Variants of a Minibinder for a Bacterial DUF302 Domain-Containing Protein

The target is a DUF302 domain-containing protein from Bacteria, with this sequence: MLLIIVRTDHTTDKLVSVIESKGMKVFARVDHQKNAQSADLSLRPTQVVMFGNPKAGTPLMNCEQTVAIDLPQKILISEDADKKVWLSYNNPDYLKTRHNIKGCDTEIANISKALNAISTAATAK

The binder is a minibinder of 66 residues, and its starting sequence is: MLRYPGFSEDYDLITPEMARRYLPADAKLLSVDPKENSAIFEHNGQRYRISISKDGYIISIRLLDD

Predicted structure:
Amino acid sequence: MLLIIVRTDHTTDKLVSVIESKGMKVFARVDHQKNAQSADLSLRPTQVVMFGNPKAGTPLMNCEQTVAIDLPQKILISEDADKKVWLSYNNPDYLKTRHNIKGCDTEIANISKALNAISTAATAK
Amino acid sequence: MLRYPGFSEDYDLITPEMARRYLPADAKLLSVDPKENSAIFEHNGQRYRISISKDGYIISIRLLDD
Repeated sequence: MLLIIVRTDHTTDKLVSVIESKGMKVFARVDHQKNAQSADLSLRPTQVVMFGNPKAGTPLMNCEQTVAIDLPQKILISEDADKKVWLSYNNPDYLKTRHNIKGCDTEIANISKALNAISTAATAK
Repeated sequence: MLRYPGFSEDYDLITPEMARRYLPADAKLLSVDPKENSAIFEHNGQRYRISISKDGYIISIRLLDD
């Protein structure tokens, strides 16, 4: 049994719960601060959650296979120098530009809406 | 160079229409801040700031503690 303790960022645990409640799979959690500490380095709280489902990603990769390098979706939870917690993610509209995707506007819009809904729910009190 | 060719105003939160693309469907847009490329919205009684990086690549959201 692996126990990952996120003592300073309740938001990450809530994010995972929100993602799973929507029927999506969490593939990985990367705790960059913990990794830095293991190397005797300092970093403010910085965590990445990788998640998705094939129903969203597969149609996009059929539009343009190179988009796979930017999948699955990732959400960053971080604390800035002013102690404010931010949730950040890659803009799906940028994926269309980066990969020169022709079409798939509905799929990109749905991903954008899902990311924002997940992010708003995860940051709520 | 750290930016891709073709960066455009489509990523800007300058207008309500542009900002709406990045908000929950049932959120109430309260204001846009073109100078910061950000907006404030309300959802379920709570206020948030959403911003897009200048190059358009990163969307960030923070709960506003009022």

Every structure here, and every gain, loss or neutral result, is a computed estimate rather than a laboratory measurement.

The first variant carries the mutation Arg62Asp, in the last strand of the binder. It ranks far lower than the starting design, which remains the running best. In the starting design, Arg62 lies against the target's Trp86 and Lys84, even though Lys84 carries the same positive charge. Aspartate would remove that like-charge pairing, yet the model no longer finds a dependable placement for the variant. A likely reason is size: aspartate is much shorter than arginine and offers less side chain to cover Trp86.

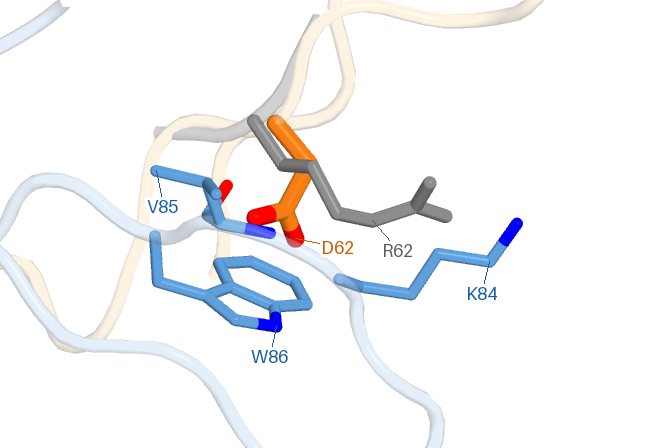
Binder mutation Arg62Asp, with the old side chain in gray, the new one in orange and target residues Lys84, Val85 and Trp86 in blue, the variant being laid onto the earlier design's pose. Dashes in these pictures mark polar contacts in a single prediction; the text counts only contacts that most of the models share.

The next variant, again built on the starting design, carries Arg21His in the binder's first helix. The modelled interaction gets much weaker, and the running best is unchanged. Arg21 forms a salt bridge with the target's Asp93. Histidine is shorter and is mostly uncharged at neutral pH, so it is probably a poorer partner for an acidic residue. The variant has no reliable predicted pose, so no replacement contact can be described.

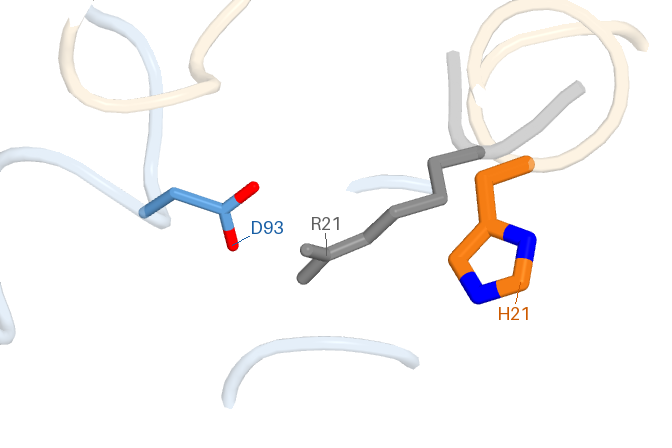
Binder mutation Arg21His beside target residue Asp93, the variant laid onto the earlier design's pose.

Pro24Leu changes a loop residue just after that helix. This mutation is predicted to be very harmful, and the starting design stays in place. Pro24 rests against the target's Asn116 and Thr120, two polar residues on a helix. Leucine is also nonpolar, so a loss of greasy character cannot be the explanation. The model gives no trustworthy position for the new side chain, and the contacts alone do not explain the size of the drop.

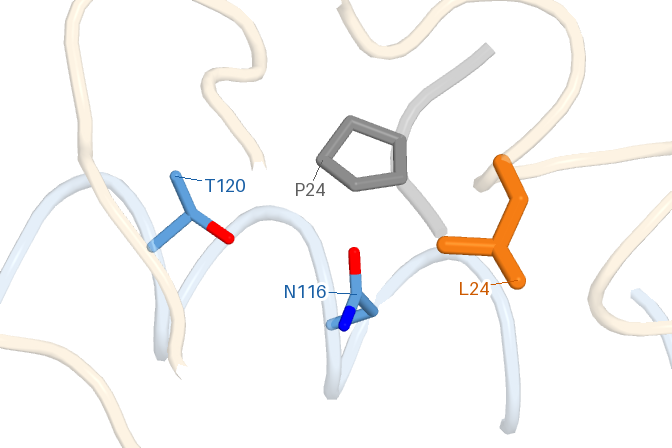
Binder mutation Pro24Leu near target residues Asn116 and Thr120, the variant laid onto the earlier design's pose.

A triple variant follows: Phe41Leu in the second strand, Arg49Gln in the third and Asp65Ile in the loop near the C-terminus. It ranks lower than the running best, which is kept. Phe41 sits against the target's Thr120, and Leu41 has no lasting target contact. Gln49 lies on the target's Trp86, which Arg49 only grazes. Ile65 gains the most: it packs against the target's Thr11, Val85, Trp86, Leu87 and Thr123, and its backbone hydrogen-bonds to Arg7 and to the backbone of Val85. The binder adopts a different pose, however, so these new contacts belong to another arrangement and do not amount to a better prediction. The three effects cannot be separated here.

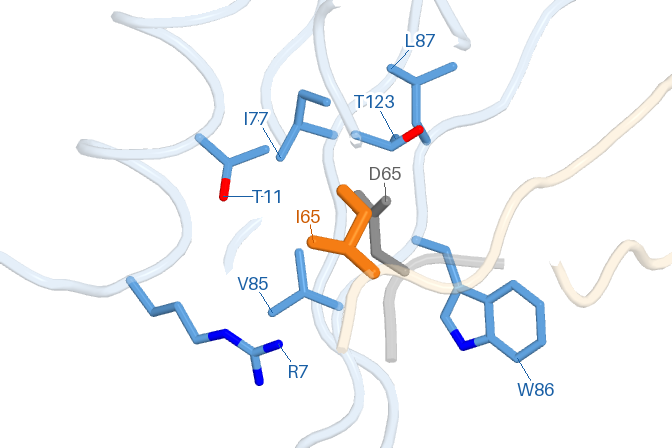
Binder mutation Asp65Ile among target residues Arg7, Thr11, Ile77, Val85, Trp86, Leu87 and Thr123, with the old binder laid onto the new pose.

Phe41Leu is then made alone on the starting design. It ranks far lower, and the running best does not change. The one contact at stake is Phe41 against the target's Thr120. Leucine keeps the nonpolar character but loses the flat aromatic ring, which suggests that the ring matters at this position. No dependable pose is predicted for the variant, so where Leu41 would settle remains unknown.

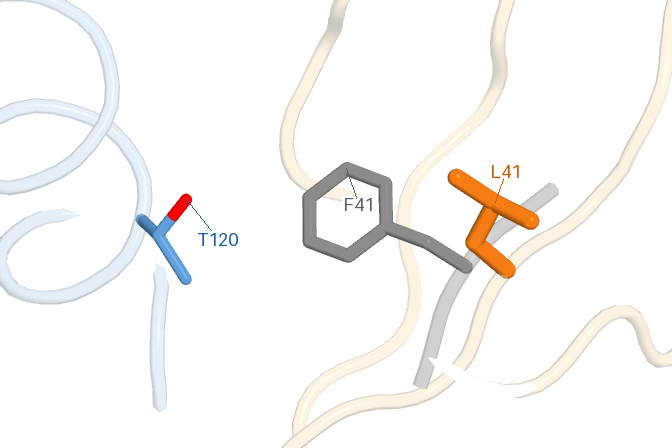
Binder mutation Phe41Leu next to target residue Thr120, the variant laid onto the earlier design's pose.

Gln46Asp alters the third strand. Predicted affinity is much lower, and the starting design is retained. Gln46 packs on Ala124 and Lys125 at the target's C-terminal end, and its side chain hydrogen-bonds to the backbone of Lys125. Aspartate brings a negative charge close to a lysine, which might look attractive, but it is also shorter than glutamine. The loss of reach is a plausible cause, since the variant cannot be placed with confidence.

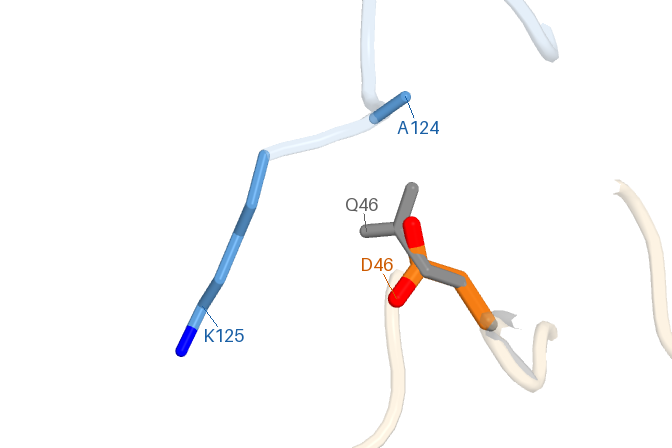
Binder mutation Gln46Asp near target residues Ala124 and Lys125, the variant laid onto the earlier design's pose.

Another triple variant combines Arg21Tyr in the first helix, Arg49Lys in the third strand and Ile58Val in the fourth. Together the mutations are predicted to be strongly harmful, so the running best stands. Arg21 is the partner of the target's Asp93, while Arg49 only brushes Trp86 and Ile58 lightly touches Ser88, Tyr89 and Asn90. Tyrosine has no positive charge to offer Asp93, so the lost salt bridge may contribute. The model does not settle on a pose, and the share of each mutation is unresolved.

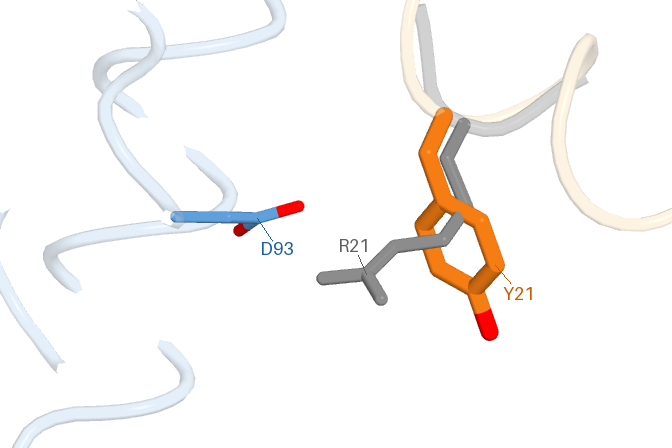
Binder mutation Arg21Tyr beside target residue Asp93, the variant laid onto the earlier design's pose.

Tyr48His, in the third strand, comes next. The variant ranks far lower, leaving the starting design as the running best. Tyr48 lies on the target's Thr120 and Thr123. Histidine is still a ring, but it is smaller and more polar, and it may cover these threonines less fully. With no confident placement, the new contacts cannot be read.

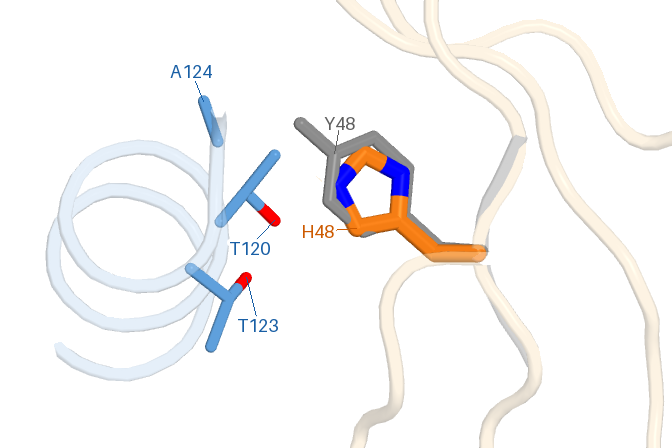
Binder mutation Tyr48His near target residues Thr120, Thr123 and Ala124, the variant laid onto the earlier design's pose.

Ser51Thr adds a single methyl group at the end of the third strand. Even so, the modelled interaction gets much weaker, and the mutation is not kept. Ser51 makes only a marginal contact with the target's Trp86. So slight a contact does not account for so large a loss, and the variant has no reliable pose that might supply a reason.

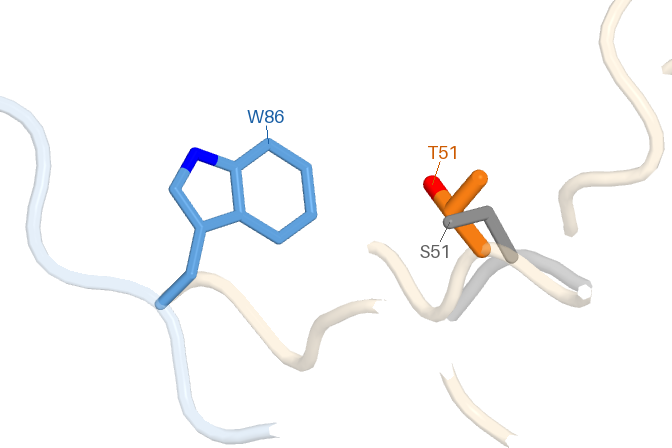
Binder mutation Ser51Thr near target residue Trp86, the variant laid onto the earlier design's pose.

Ser8Asn lies in the binder's N-terminal loop. It ranks higher than the starting design and becomes the running best. Neither Ser8 nor Asn8 holds a steady contact with the target, so the interface does not explain the gain. Asparagine is larger and still polar, but any benefit must be indirect, and its source is not visible here.

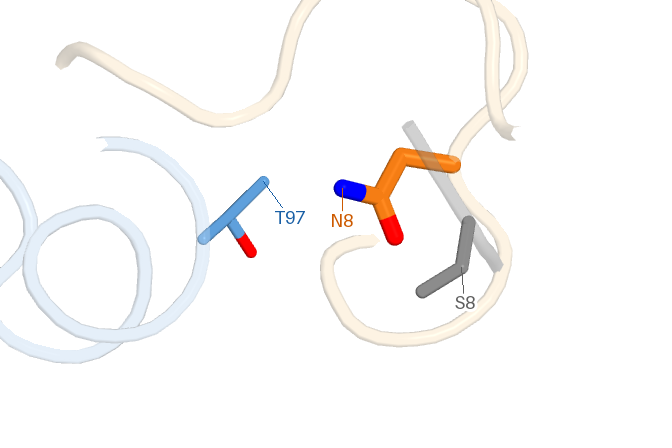
Binder mutation Ser8Asn, with target residue Thr97 drawn nearby.

On this new background, Ile59Met is made in the fourth strand. It is predicted to be very harmful, and the Ser8Asn design is kept. Ile59 pairs backbone to backbone with the target's Tyr89, and its side chain packs on Tyr89 and Asn91. Methionine is also nonpolar, but it is longer and more flexible than the compact, branched isoleucine, which may suit a strand edge less well. The model offers no dependable pose to test that idea.

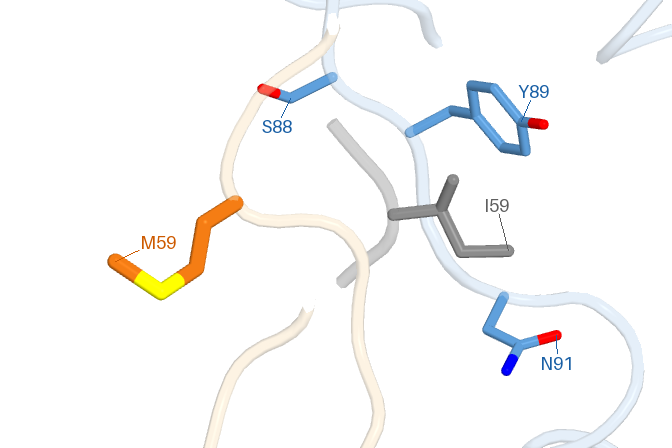
Binder mutation Ile59Met near target residues Ser88, Tyr89 and Asn91, the variant laid onto the earlier design's pose.

Phe41Tyr returns to the second strand. Predicted affinity is higher, and the variant becomes the running best. In the design before it, Phe41 only just reaches the target's Thr120, whereas Tyr41 hydrogen-bonds to that residue. Tyrosine keeps the aromatic ring and adds a hydroxyl group, a sensible match for a polar threonine. The binder's Tyr22 also comes to pack on the target's Asp93, so the gain may not arise at position 41 alone.

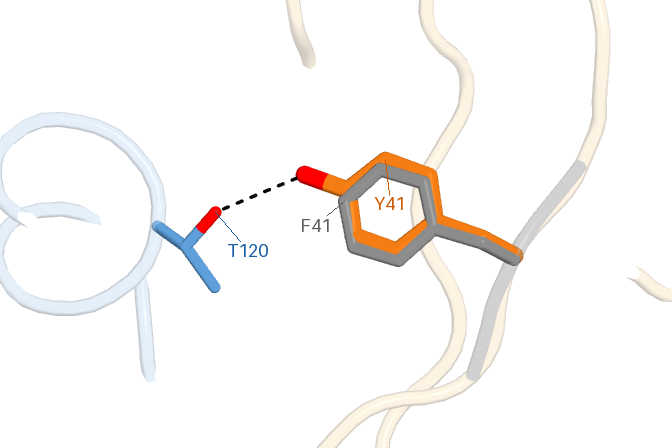
Binder mutation Phe41Tyr beside target residue Thr120.

Three mutations are then made together: Tyr4Asp in the N-terminal loop, Pro24Val in the loop after the first helix and Leu63Asn at the end of the fourth strand. The variant ranks higher and is the new running best. Asp4 touches the target's Thr97 lightly, where Tyr4 has no steady contact. Pro24 packs on Asn116; Val24 instead packs on Ala117, and its backbone hydrogen-bonds to Asn116. Leu63 lies on Lys125, while Asn63 packs on Thr123 and its side chain hydrogen-bonds to that residue's backbone. Elsewhere, the backbones of the binder's Arg20 and Asp65 gain hydrogen bonds to the target's Lys113 and Lys125. The added polar contacts probably help, but the credit cannot be divided among the three mutations.

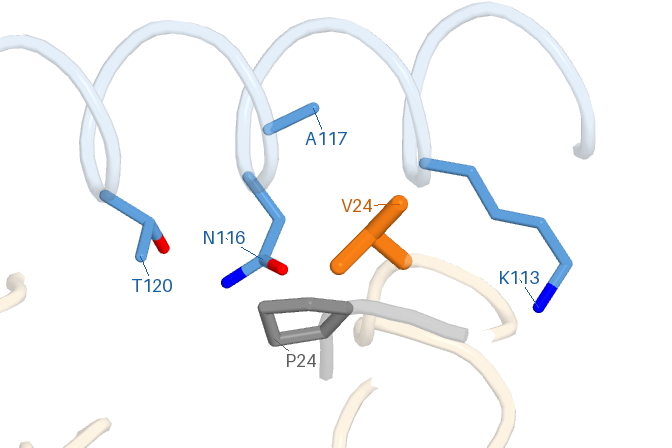
Binder mutation Pro24Val near target residues Lys113, Asn116, Ala117 and Thr120.

Asp4Glu lengthens the acidic side chain in the N-terminal loop. It is predicted to be harmless, with a rank about equal to the running best, which is not replaced. The faint contact between Asp4 and the target's Thr97 disappears, while the binder's Tyr11 gains a side-chain hydrogen bond to the backbone of Asp93. Both residues carry the same charge, and neither holds the target firmly, which fits a neutral result.

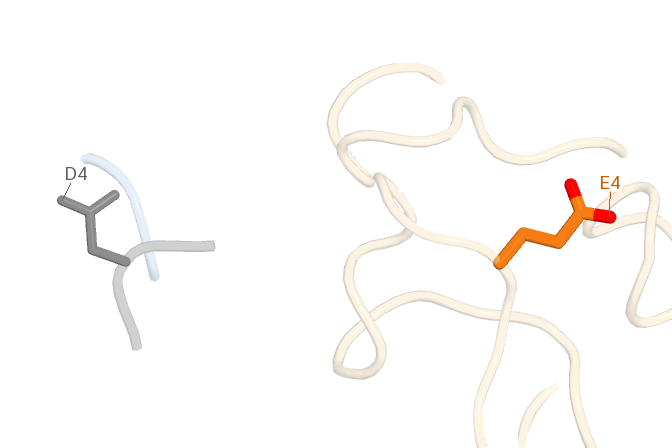
Binder mutation Asp4Glu, with the old binder laid onto the new pose and no target residue close enough to be drawn.

Tyr41Thr shortens the side chain in the second strand. The variant ranks lower, and Tyr41 is retained. In the running best, Tyr41 hydrogen-bonds to both Asn116 and Thr120 of the target. Thr41 has a hydroxyl group too, but makes no steady target contact. It is probably too short, and it lacks the aromatic ring.

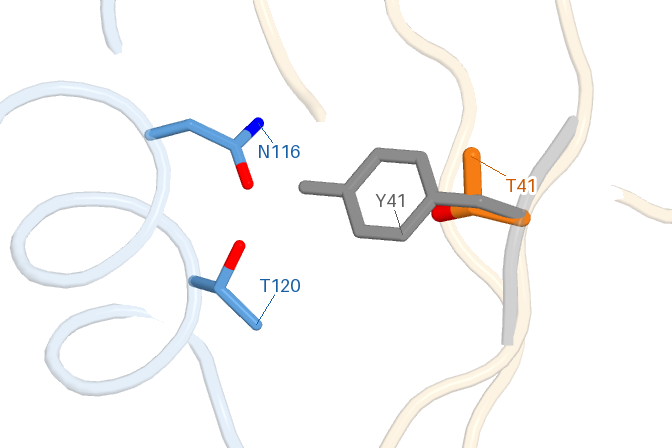
Binder mutation Tyr41Thr near target residues Asn116 and Thr120.

Asp66Ala removes the negative charge from the last residue of the binder. The modelled interaction is essentially unchanged, and the running best stays as it is. Asp66 and Ala66 each make only a fleeting contact with the target's Lys125. An acid near a lysine could in principle help, but this one seems to contribute little.

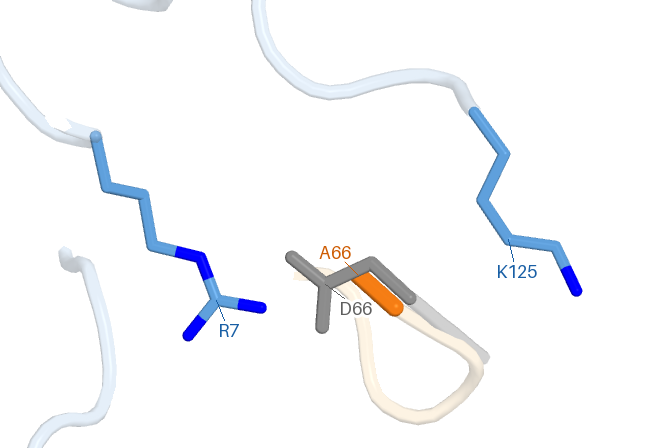
Binder mutation Asp66Ala near target residues Arg7 and Lys125.

The next variant joins Tyr22Phe in the first helix, Tyr48His in the third strand and Ile61Val in the fourth. It ranks lower, so none of the three is carried forward. Tyr22 packs on the target's Asp93 and hydrogen-bonds to it; Phe22, without the hydroxyl group, makes only light contacts with Asn91, Asp93, Ser112 and Asn116. His48 still packs on Thr120, as Tyr48 does. Val61 keeps both the backbone pairing with Leu87 and the packing on Ser119. New packing by the binder's Tyr11 on Asn91 and Tyr41 on Thr120 does not offset the decline. The lost hydrogen bond at Asp93 is the clearest change, though the combination does not prove it is the cause.

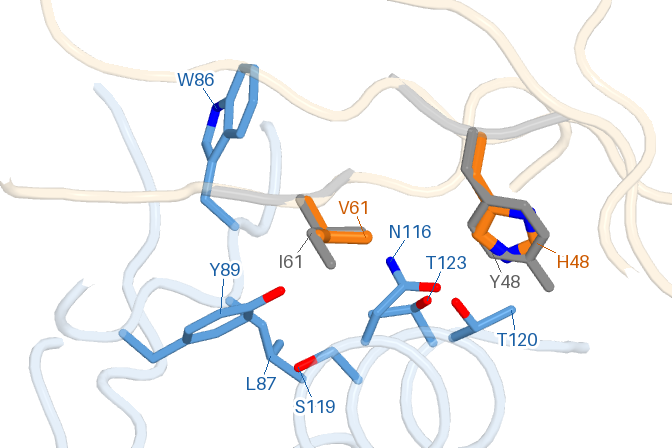
Binder mutations Ile61Val and Tyr48His among target residues Trp86, Leu87, Tyr89, Asn116, Ser119, Thr120 and Thr123.

Leu23Ile is a small change in the loop after the first helix. It nevertheless ranks far lower, and Leu23 is kept. The backbone of Leu23 hydrogen-bonds to the target's Lys113; Ile23 loses that bond and merely grazes Asn116. The pose shifts, and the binder's Asn63 no longer packs on Thr123. The two side chains are equally greasy and equal in size, so their different branching may be what disturbs the loop.

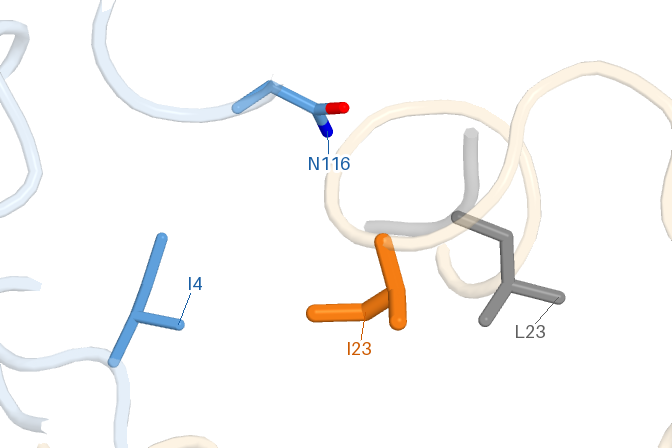
Binder mutation Leu23Ile near target residues Ile4 and Asn116, with the old binder laid onto the new pose.

The overall best design is therefore the one carrying Tyr4Asp, Ser8Asn, Pro24Val, Phe41Tyr and Leu63Asn, and it ranks far higher than the starting design. Its sequence is: MLRDPGFNEDYDLITPEMARRYLVADAKLLSVDPKENSAIYEHNGQRYRISISKDGYIISIRNLDD

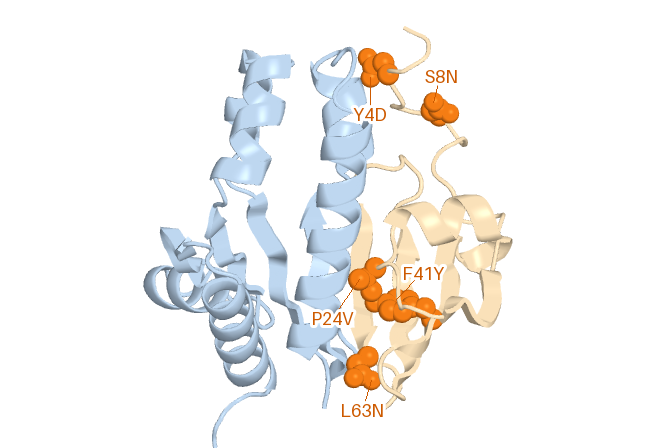
The whole final complex, with the target in pale blue, the binder in pale orange and the side chains that differ from the start shown as orange spheres.

Taken together, the predictions favor a binder that meets three parts of this target. At the acidic Asp93, they favor a long, positively charged side chain at position 21: both variants without arginine there rank far lower, although one also carries other mutations. Tyr22 adds a hydrogen bond to the same residue, and its hydroxyl group looks worth keeping, with the caution that its loss was tried only in combination.

Along the target helix that holds Asn116 and Thr120, the predictions favor an aromatic ring with a hydroxyl group at position 41. Tyrosine ranks above phenylalanine, while leucine and threonine rank below the residues they replace. Tyr48 also appears better kept than changed to histidine. In the loop, Leu23 is sensitive even to a subtle change of shape. At position 24, leucine is disfavored, while valine is accepted in a successful combination.

Along the target strand from Lys84 to Asn91, the binder's fourth strand pairs through its backbone, so side chains there should support that pairing. Isoleucine is favored over methionine at position 59, and a long arginine over a short acid at position 62, despite the nearby Lys84. At the target's C-terminal end, glutamine is favored over aspartate at position 46, and asparagine at position 63 fits well as part of a combination. What to avoid is shortening the side chains that reach these surfaces, removing the charge that faces Asp93, or assuming that an acid near a lysine will help. Positions 4 and 66 tolerate the single changes tried, whereas Ser8Asn and Ser51Thr are reminders that some predicted effects have no visible cause at the interface.